# Editing a nanobody against a halobacterial CTP/GMP synthase operon protein

This site on a CTP/GMP synthase operon protein from Halobacteria mixes hydrophobic side chains with acidic ones across a strand, a loop and a helix. A binder has to cover the nonpolar surface without stranding the nearby carboxylates away from water or polar partners.

Target sequence: MSMDAIVAGPDEDDIGEALEAAGADVARVTGVLSRPTLEEAGVLEAELYVLTDVSEATTIPIVCDLNDEIRTVVYARETIPDFIKGQLDLAVDPQLMDAAVVADELTS

Starting nanobody (VHH): QLQLVESGGGLVQAGGSLRLSCTASGSTSVMGWFRQGPGKEREFVAVIGSAGGSTYYVDSVKGRFTISRDNAKNTLYLQMNSLKSEDTAVYYCAAFDFRRGNYDYWGKGTRVTVSS

Predicted complex (target, then binder):
Amino acid sequence: MSMDAIVAGPDEDDIGEALEAAGADVARVTGVLSRPTLEEAGVLEAELYVLTDVSEATTIPIVCDLNDEIRTVVYARETIPDFIKGQLDLAVDPQLMDAAVVADELTS
Amino acid sequence: QLQLVESGGGLVQAGGSLRLSCTASGSTSVMGWFRQGPGKEREFVAVIGSAGGSTYYVDSVKGRFTISRDNAKNTLYLQMNSLKSEDTAVYYCAAFDFRRGNYDYWGKGTRVTVSS
Repeated sequence: MSMDAIVAGPDEDDIGEALEAAGADVARVTGVLSRPTLEEAGVLEAELYVLTDVSEATTIPIVCDLNDEIRTVVYARETIPDFIKGQLDLAVDPQLMDAAVVADELTS
Repeated sequence: QLQLVESGGGLVQAGGSLRLSCTASGSTSVMGWFRQGPGKEREFVAVIGSAGGSTYYVDSVKGRFTISRDNAKNTLYLQMNSLKSEDTAVYYCAAFDFRRGNYDYWGKGTRVTVSS
């Protein structure tokens, strides 16, 4: 039973690799994110959206509008903007929790 | 209100072993151990996932310390082997709050002193 996940942004702290190791099917999206690129990555059917680049925080409301069942996660070292806090299921600083532990929590 | 109570600290000779326990008053998710040595800032030691499978350790304790948990007893453990004087610290049990993204629940700590 595999989970479809999107990892948006650089994977410098290895959350995408950790999700794959935990059995998820990961679609990776880098660069400037848009509704068309998120749809091409499978956001309408995905179970999990993980954002690693806080400068793209506006994608959180977009993802929630496109898929109201998706779980939203920020895995980043930067401060989370207030406007997305109510739409996040999880926000974790990599300095506080290793990617393998986070991925295990997300896939179990 | 979640409460965490550590036990098992004490005085031990270098090269010795000690097992710390932390009992939680209710269900917890990710849990970890931190420590604060004399004159030092509190530092991460080890973390374990809610199901007990995934673990991660600070490099200085890898191979010597083992974190584990017994979810039926709401208890977290830290087995400390091959202890060194540098391991002298107050050890804290902590539970992660995923809604706030931080370790918001802490025990009062248990003191470990490693003598040479």

Every structure and binding effect described here is a computational prediction, not a measurement. Residues are numbered sequentially along each chain, not by an antibody scheme. Each mutant is made from the current lead, initially the starting nanobody, and its edits carry forward only if it outperforms that lead.

## V30I

Binder V30 rests against target M97, V101 and E105, and isoleucine lengthens it by one carbon. The mutant underperforms the current lead in silico. It has no reliable docked arrangement, so crowding at this spot is only an inference.

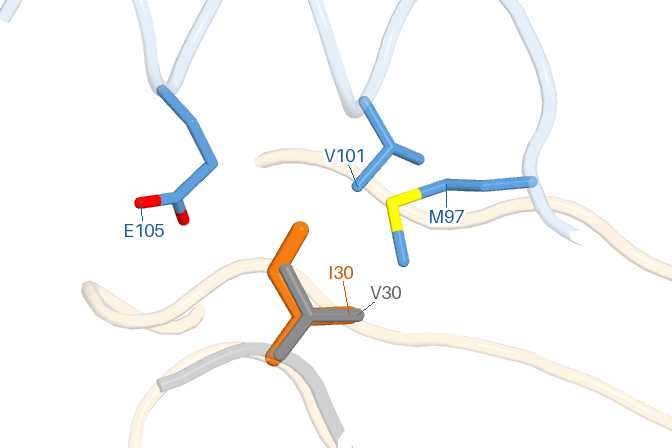
V30I is shown with the old side chain in gray, the new one in orange, and target M97, V101 and E105 in blue. The close-ups each come from a single predicted structure, whose polar contacts are dashed; the description keeps to bonds found in a majority of the models.

## S54G and F98Y

Binder S54, which touches target V101 and D104, loses its side chain, while binder F98, lying against target L90, V92, M97 and E105, gains a hydroxyl. In silico, the pair underperforms. The complex is uncertain, and either lost packing or a partly buried hydroxyl could be responsible.

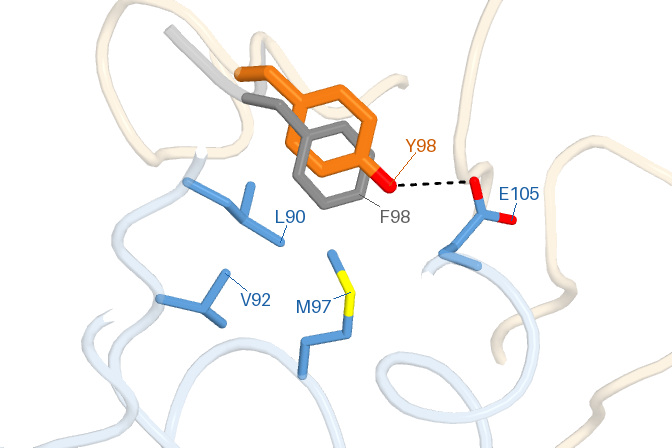
F98Y is shown with target L90, V92, M97 and E105.

## G101A and N102Y

Both edits add bulk where contact is faint: binder G101 grazes target A91 and L96, and binder N102 grazes only the latter. This mutant underperforms in silico, with no dependable placement. The old contacts explain little, though the larger residues may reshape the binder's CDR3 loop.

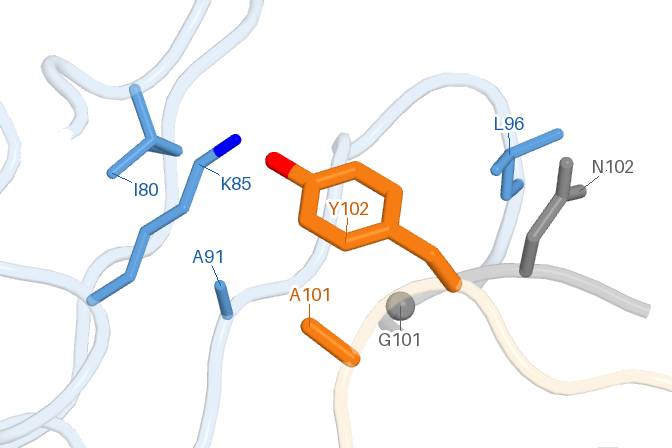
G101A and N102Y are overlaid on the earlier design's pose, near target A91 and L96.

## S50R and F98V

Arginine replaces binder S50, which hydrogen-bonds to target E105 through both backbone and side chain. Valine replaces the binder F98 ring on target L90, V92, M97 and E105. The combination underperforms in silico by a wide margin and cannot be placed confidently. It may disrupt polar and hydrophobic contacts at once.

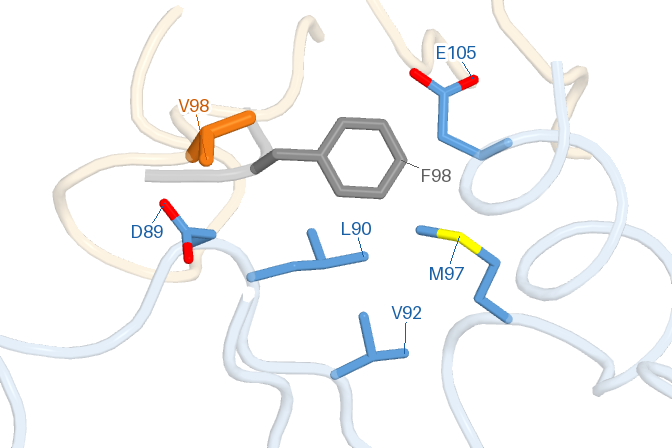
F98V is shown among target D89, L90, V92, M97 and E105.

## S54F

Binder S54, beside target V101 and D104, becomes a large aromatic residue. The current lead outperforms this mutant in silico. No trustworthy new contacts emerge, but a phenyl ring may be too bulky so close to the target helix.

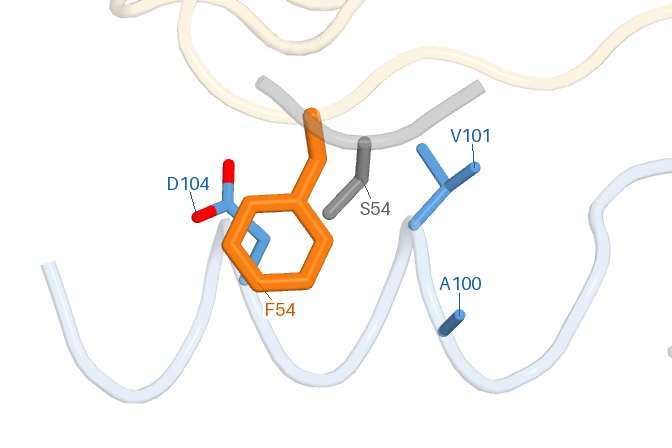
S54F is shown beside target A100, V101 and D104.

## G101P and Y103F

Proline replaces binder G101, which brushes target A91 and L96. Binder Y103, which leans on target L96 and hydrogen-bonds to its backbone, loses its hydroxyl. The mutant underperforms heavily in silico, and its docking is unresolved. A constrained loop, a lost hydrogen bond or both could account for this.

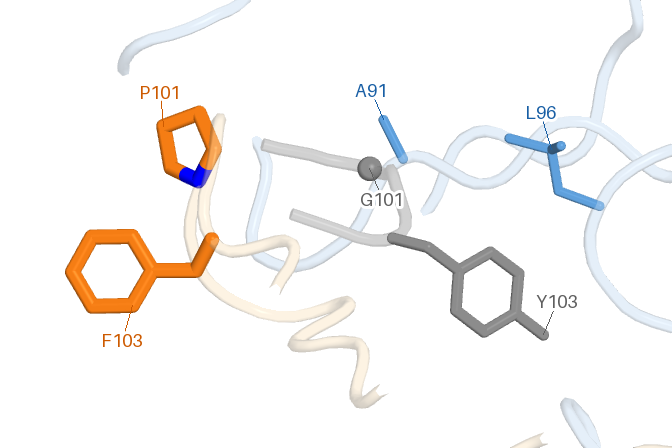
G101P and Y103F are superimposed on the earlier design's pose, with target A91 and L96.

## S50R and F98M

Arginine again replaces binder S50, the hydrogen-bond partner of target E105, while methionine replaces binder F98 against target L90, V92, M97 and E105. The result underperforms in silico and lacks a reliable pose. The setback is smaller than with S50R and F98V, suggesting that methionine fills the ring's space better than valine does.

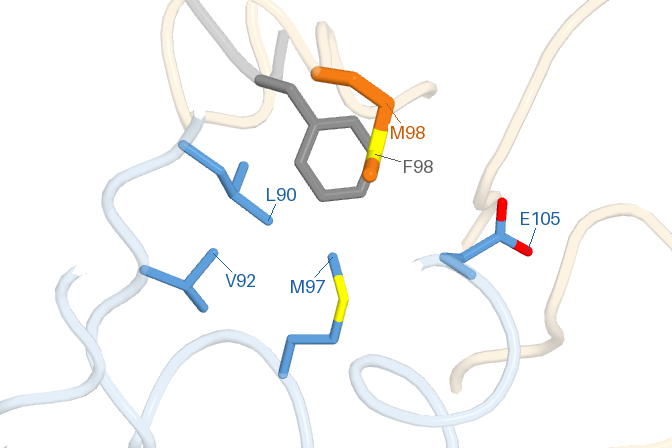
F98M is shown with target L90, V92, M97 and E105.

## Y103N

A short amide replaces binder Y103, which contacts target L96 and bonds to its backbone. In silico, this edit underperforms. The new geometry is uncertain, but asparagine probably lacks the reach and surface to stand in for tyrosine.

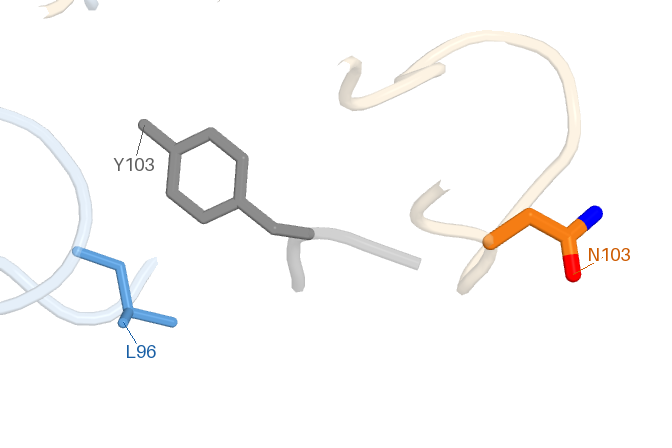
Y103N is laid onto the earlier design's pose beside target L96.

## S50I

Binder S50 trades the hydroxyl that bonds to target E105 for a branched hydrocarbon. The mutant underperforms in silico, with no convincing pose. Isoleucine cannot hydrogen-bond through its side chain, and the result, like those of the S50R mutants, is consistent with a need for something small and polar.

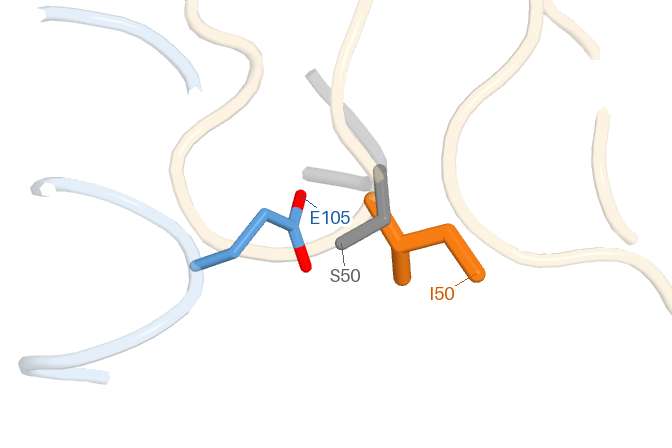
S50I is shown next to target E105.

## G52R and S54V

Binder G52, which has no consistent target contact, becomes arginine, and binder S54, against target V101 and D104, becomes valine. This mutant outperforms the current lead in silico, and both edits carry forward.

Binder R52 lies against target D104, forming a salt bridge and a backbone hydrogen bond with it, and also hydrogen-bonds to target T107. Binder V54 covers target A100 as well as V101 and D104. Charge pairing and compact nonpolar packing both plausibly suit this helix, but the mutant does not separate their effects.

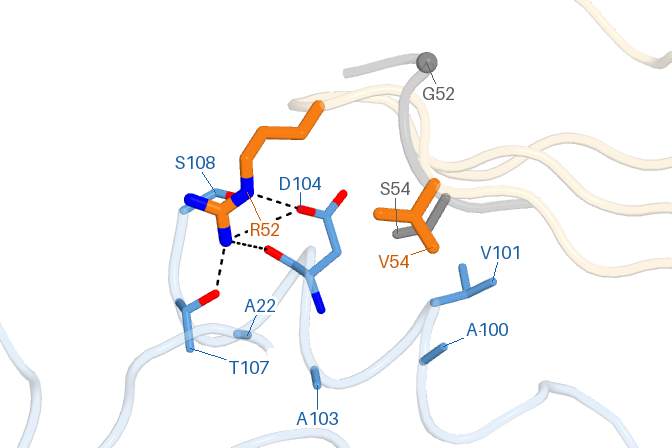
G52R and S54V are shown with target residues including A100, V101, D104 and T107.

## V47W

Binder V47, only just in contact with target V101, becomes tryptophan. The mutant greatly underperforms in silico and yields no dependable complex. A light contact need not mean spare room, and the indole may collide with the target or the binder's own framework.

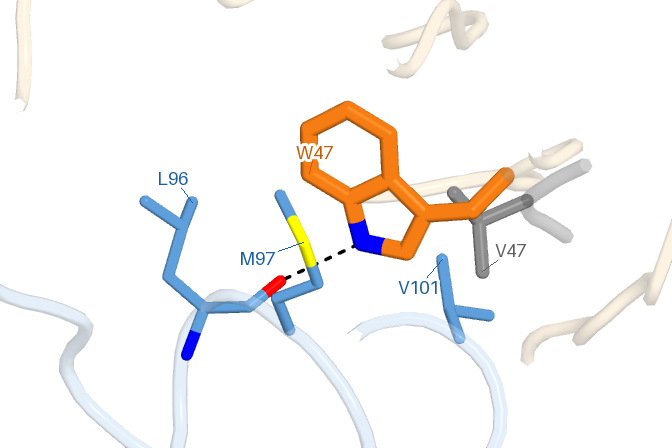
V47W is shown near target L96, M97 and V101.

## F98R

A positive charge replaces the binder F98 ring that covers target L90, V92, M97 and E105. The edit underperforms in silico. Binder R98 still touches target L90 and forms a salt bridge with target E105, but it loses the other two contacts and approaches target R71. Lost packing and like-charge repulsion probably outweigh the new ion pair.

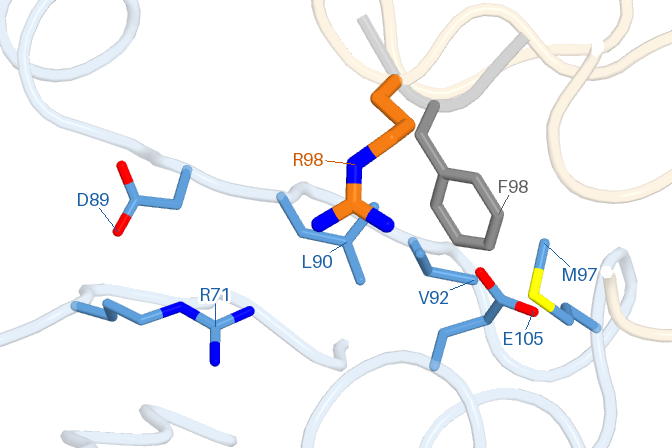
F98R is shown with target R71, D89, L90, V92, M97 and E105.

## R52G and Y103R

Binder R52, the partner of target D104 and T107, reverts to glycine, and arginine replaces binder Y103, which bonds to the backbone of target L96. In silico, the mutant underperforms sharply. Its placement is unclear, and the loss may reflect damage to either or both of these contact regions.

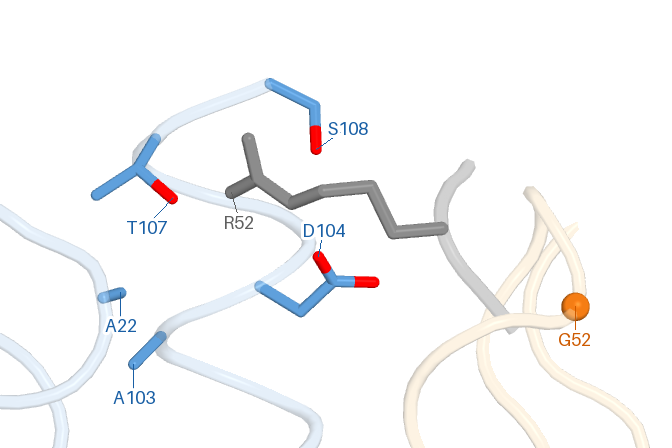
R52G is overlaid on the earlier design's pose, near target A22, D104 and T107.

## G53R

Binder G53, which skims target D104, becomes a second arginine in the same loop. The current lead outperforms it in silico. With no reliable pose the cause is open, though this turn may depend on the backbone freedom of glycine.

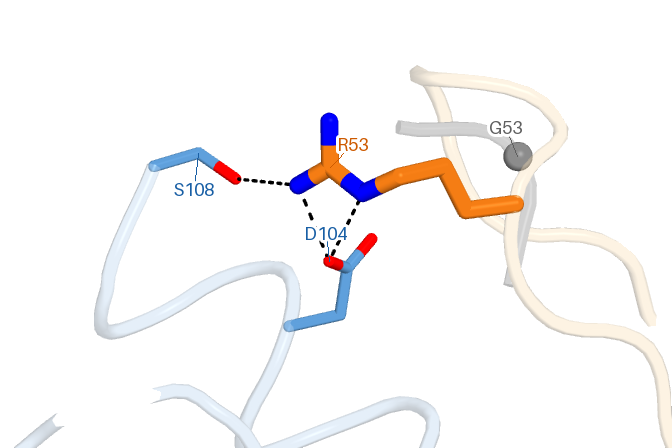
G53R is shown beside target D104 and S108.

## V30D

Aspartate replaces binder V30 amid target M97, V101 and E105. This mutant underperforms by a large margin in silico and has no settled docking. A carboxylate here would probably shed water against nonpolar residues while being repelled by the target's glutamate.

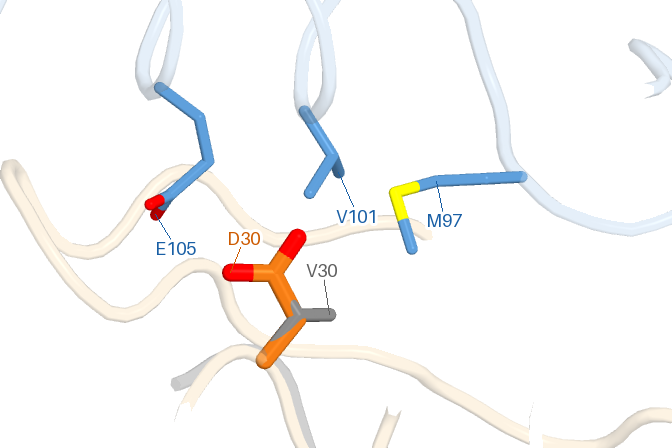
V30D is superimposed on the earlier design's pose, with target M97, V101 and E105.

## R52H

Histidine replaces binder R52, which forms a salt bridge with target D104 and a hydrogen bond with target T107. The mutant roughly matches the current lead in silico, so arginine stays. Binder H52 loses those two interactions but keeps the packing and backbone bond to target D104, and adds another hydrogen bond to it. The salt bridge therefore seems replaceable by a different polar contact.

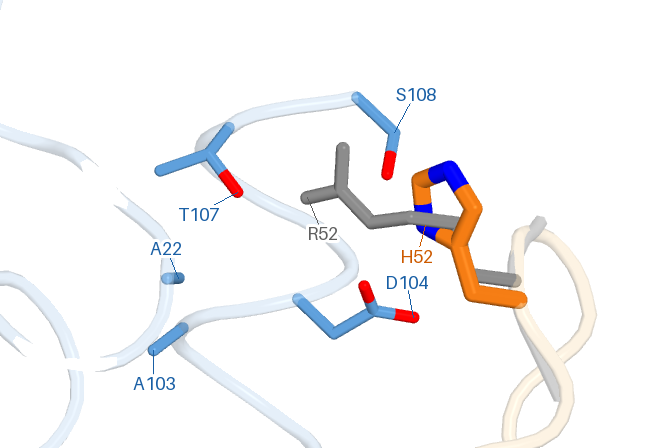
R52H is shown with target residues including A22, D104 and T107.

## V30T

Binder V30, against target M97, V101 and E105, exchanges one methyl group for a hydroxyl. The mutant outperforms in silico and becomes the current lead.

Binder T30 keeps only the contact with target M97, which binder V47 and Y103 now also press against. The benefit may come from this resettling around the methionine. Threonine preserves valine's shape without isoleucine's bulk or aspartate's charge, although the contacts show no specific role for its hydroxyl.

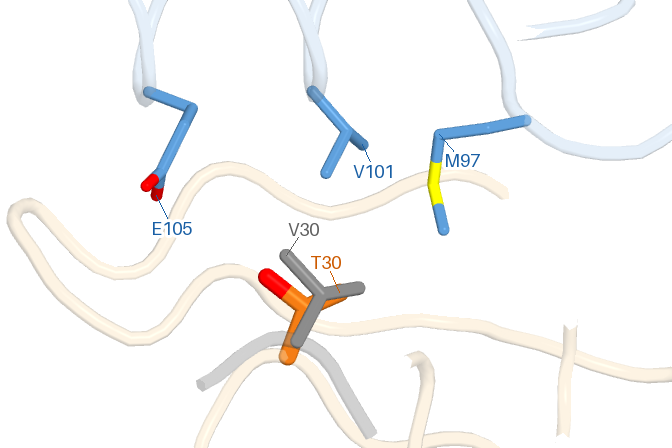
V30T is shown with target M97, V101 and E105.

## A51Y and Y56K

Binder A51, in glancing contact with target D104 and S108, becomes tyrosine, and binder Y56, resting on target D98, becomes lysine. Together they outperform the current lead in silico, and both are kept.

Binder Y51 lies against target T107 and S108 and makes a backbone hydrogen bond to target D104. Binder K56 stays against target D98 and adds a salt bridge. Elsewhere, binder T30 picks up target V101, and binder R52 touches target A22 and bonds to its backbone. Wider coverage and better charge matching are both plausible reasons, and neither edit is tested alone.

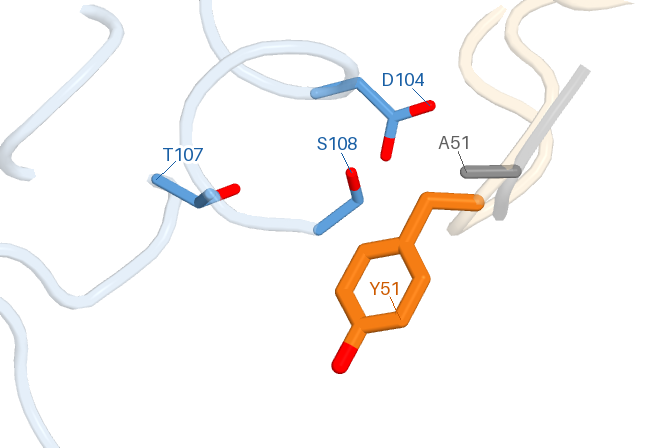
A51Y is shown beside target D104, T107 and S108.

## G101V

Binder G101, at the fringe of target A91 and L96, gains a branched side chain. In silico, the mutant underperforms severely, without a credible pose. Since the mutants carrying alanine or proline here also lose ground, the loop probably needs glycine's small size or flexibility.

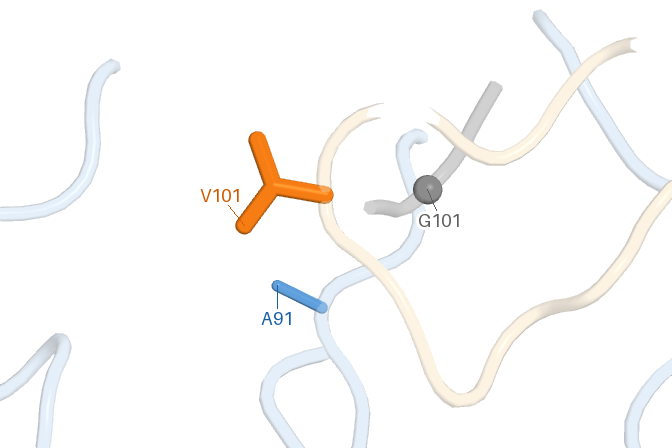
G101V is laid onto the earlier design's pose near target A91.

## The design with V30T, A51Y, G52R, S54V and Y56K

The best design overall carries these five edits. It far outperforms the starting nanobody in silico, though its interface is predicted with only moderate confidence.

Final sequence: QLQLVESGGGLVQAGGSLRLSCTASGSTSTMGWFRQGPGKEREFVAVIGSYRGVTKYVDSVKGRFTISRDNAKNTLYLQMNSLKSEDTAVYYCAAFDFRRGNYDYWGKGTRVTVSS

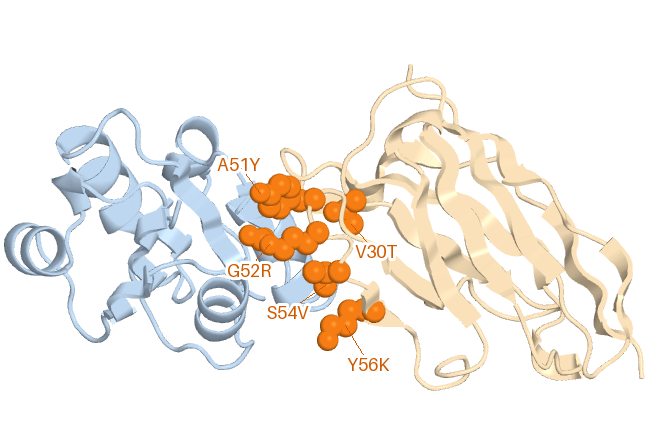
The whole final complex is shown with the target in pale blue, the binder in pale orange, and side chains that differ from the start as orange spheres.

## What this target wants from a binder

The predictions favor a closely fitted hydrophobic centre. Binder T30, V47, F96 and Y103 surround target M97, while binder F98 covers target L90, V92, V102 and E105. On the binder, they support keeping the aromatic residues at 98 and 103 and compact, uncharged side chains at 30, 47 and 54. Binder F96 also touches target V92 but is never varied.

Around that centre, the predictions favor partners for the acids: arginine or histidine at binder 52 for target D104, and a retained serine at binder 50, which initially bonds to target E105. Lysine at binder 56, facing target D98, is favored jointly with tyrosine at binder 51, against target T107 and S108.

The predictions argue against large rings at binder 47 or 54, extra bulk or negative charge at binder 30, and replacing binder G53 or G101. Although the site is acidic, positive charge appears useful only where it can reach a carboxylate without displacing hydrophobic packing or a glycine that the loop needs.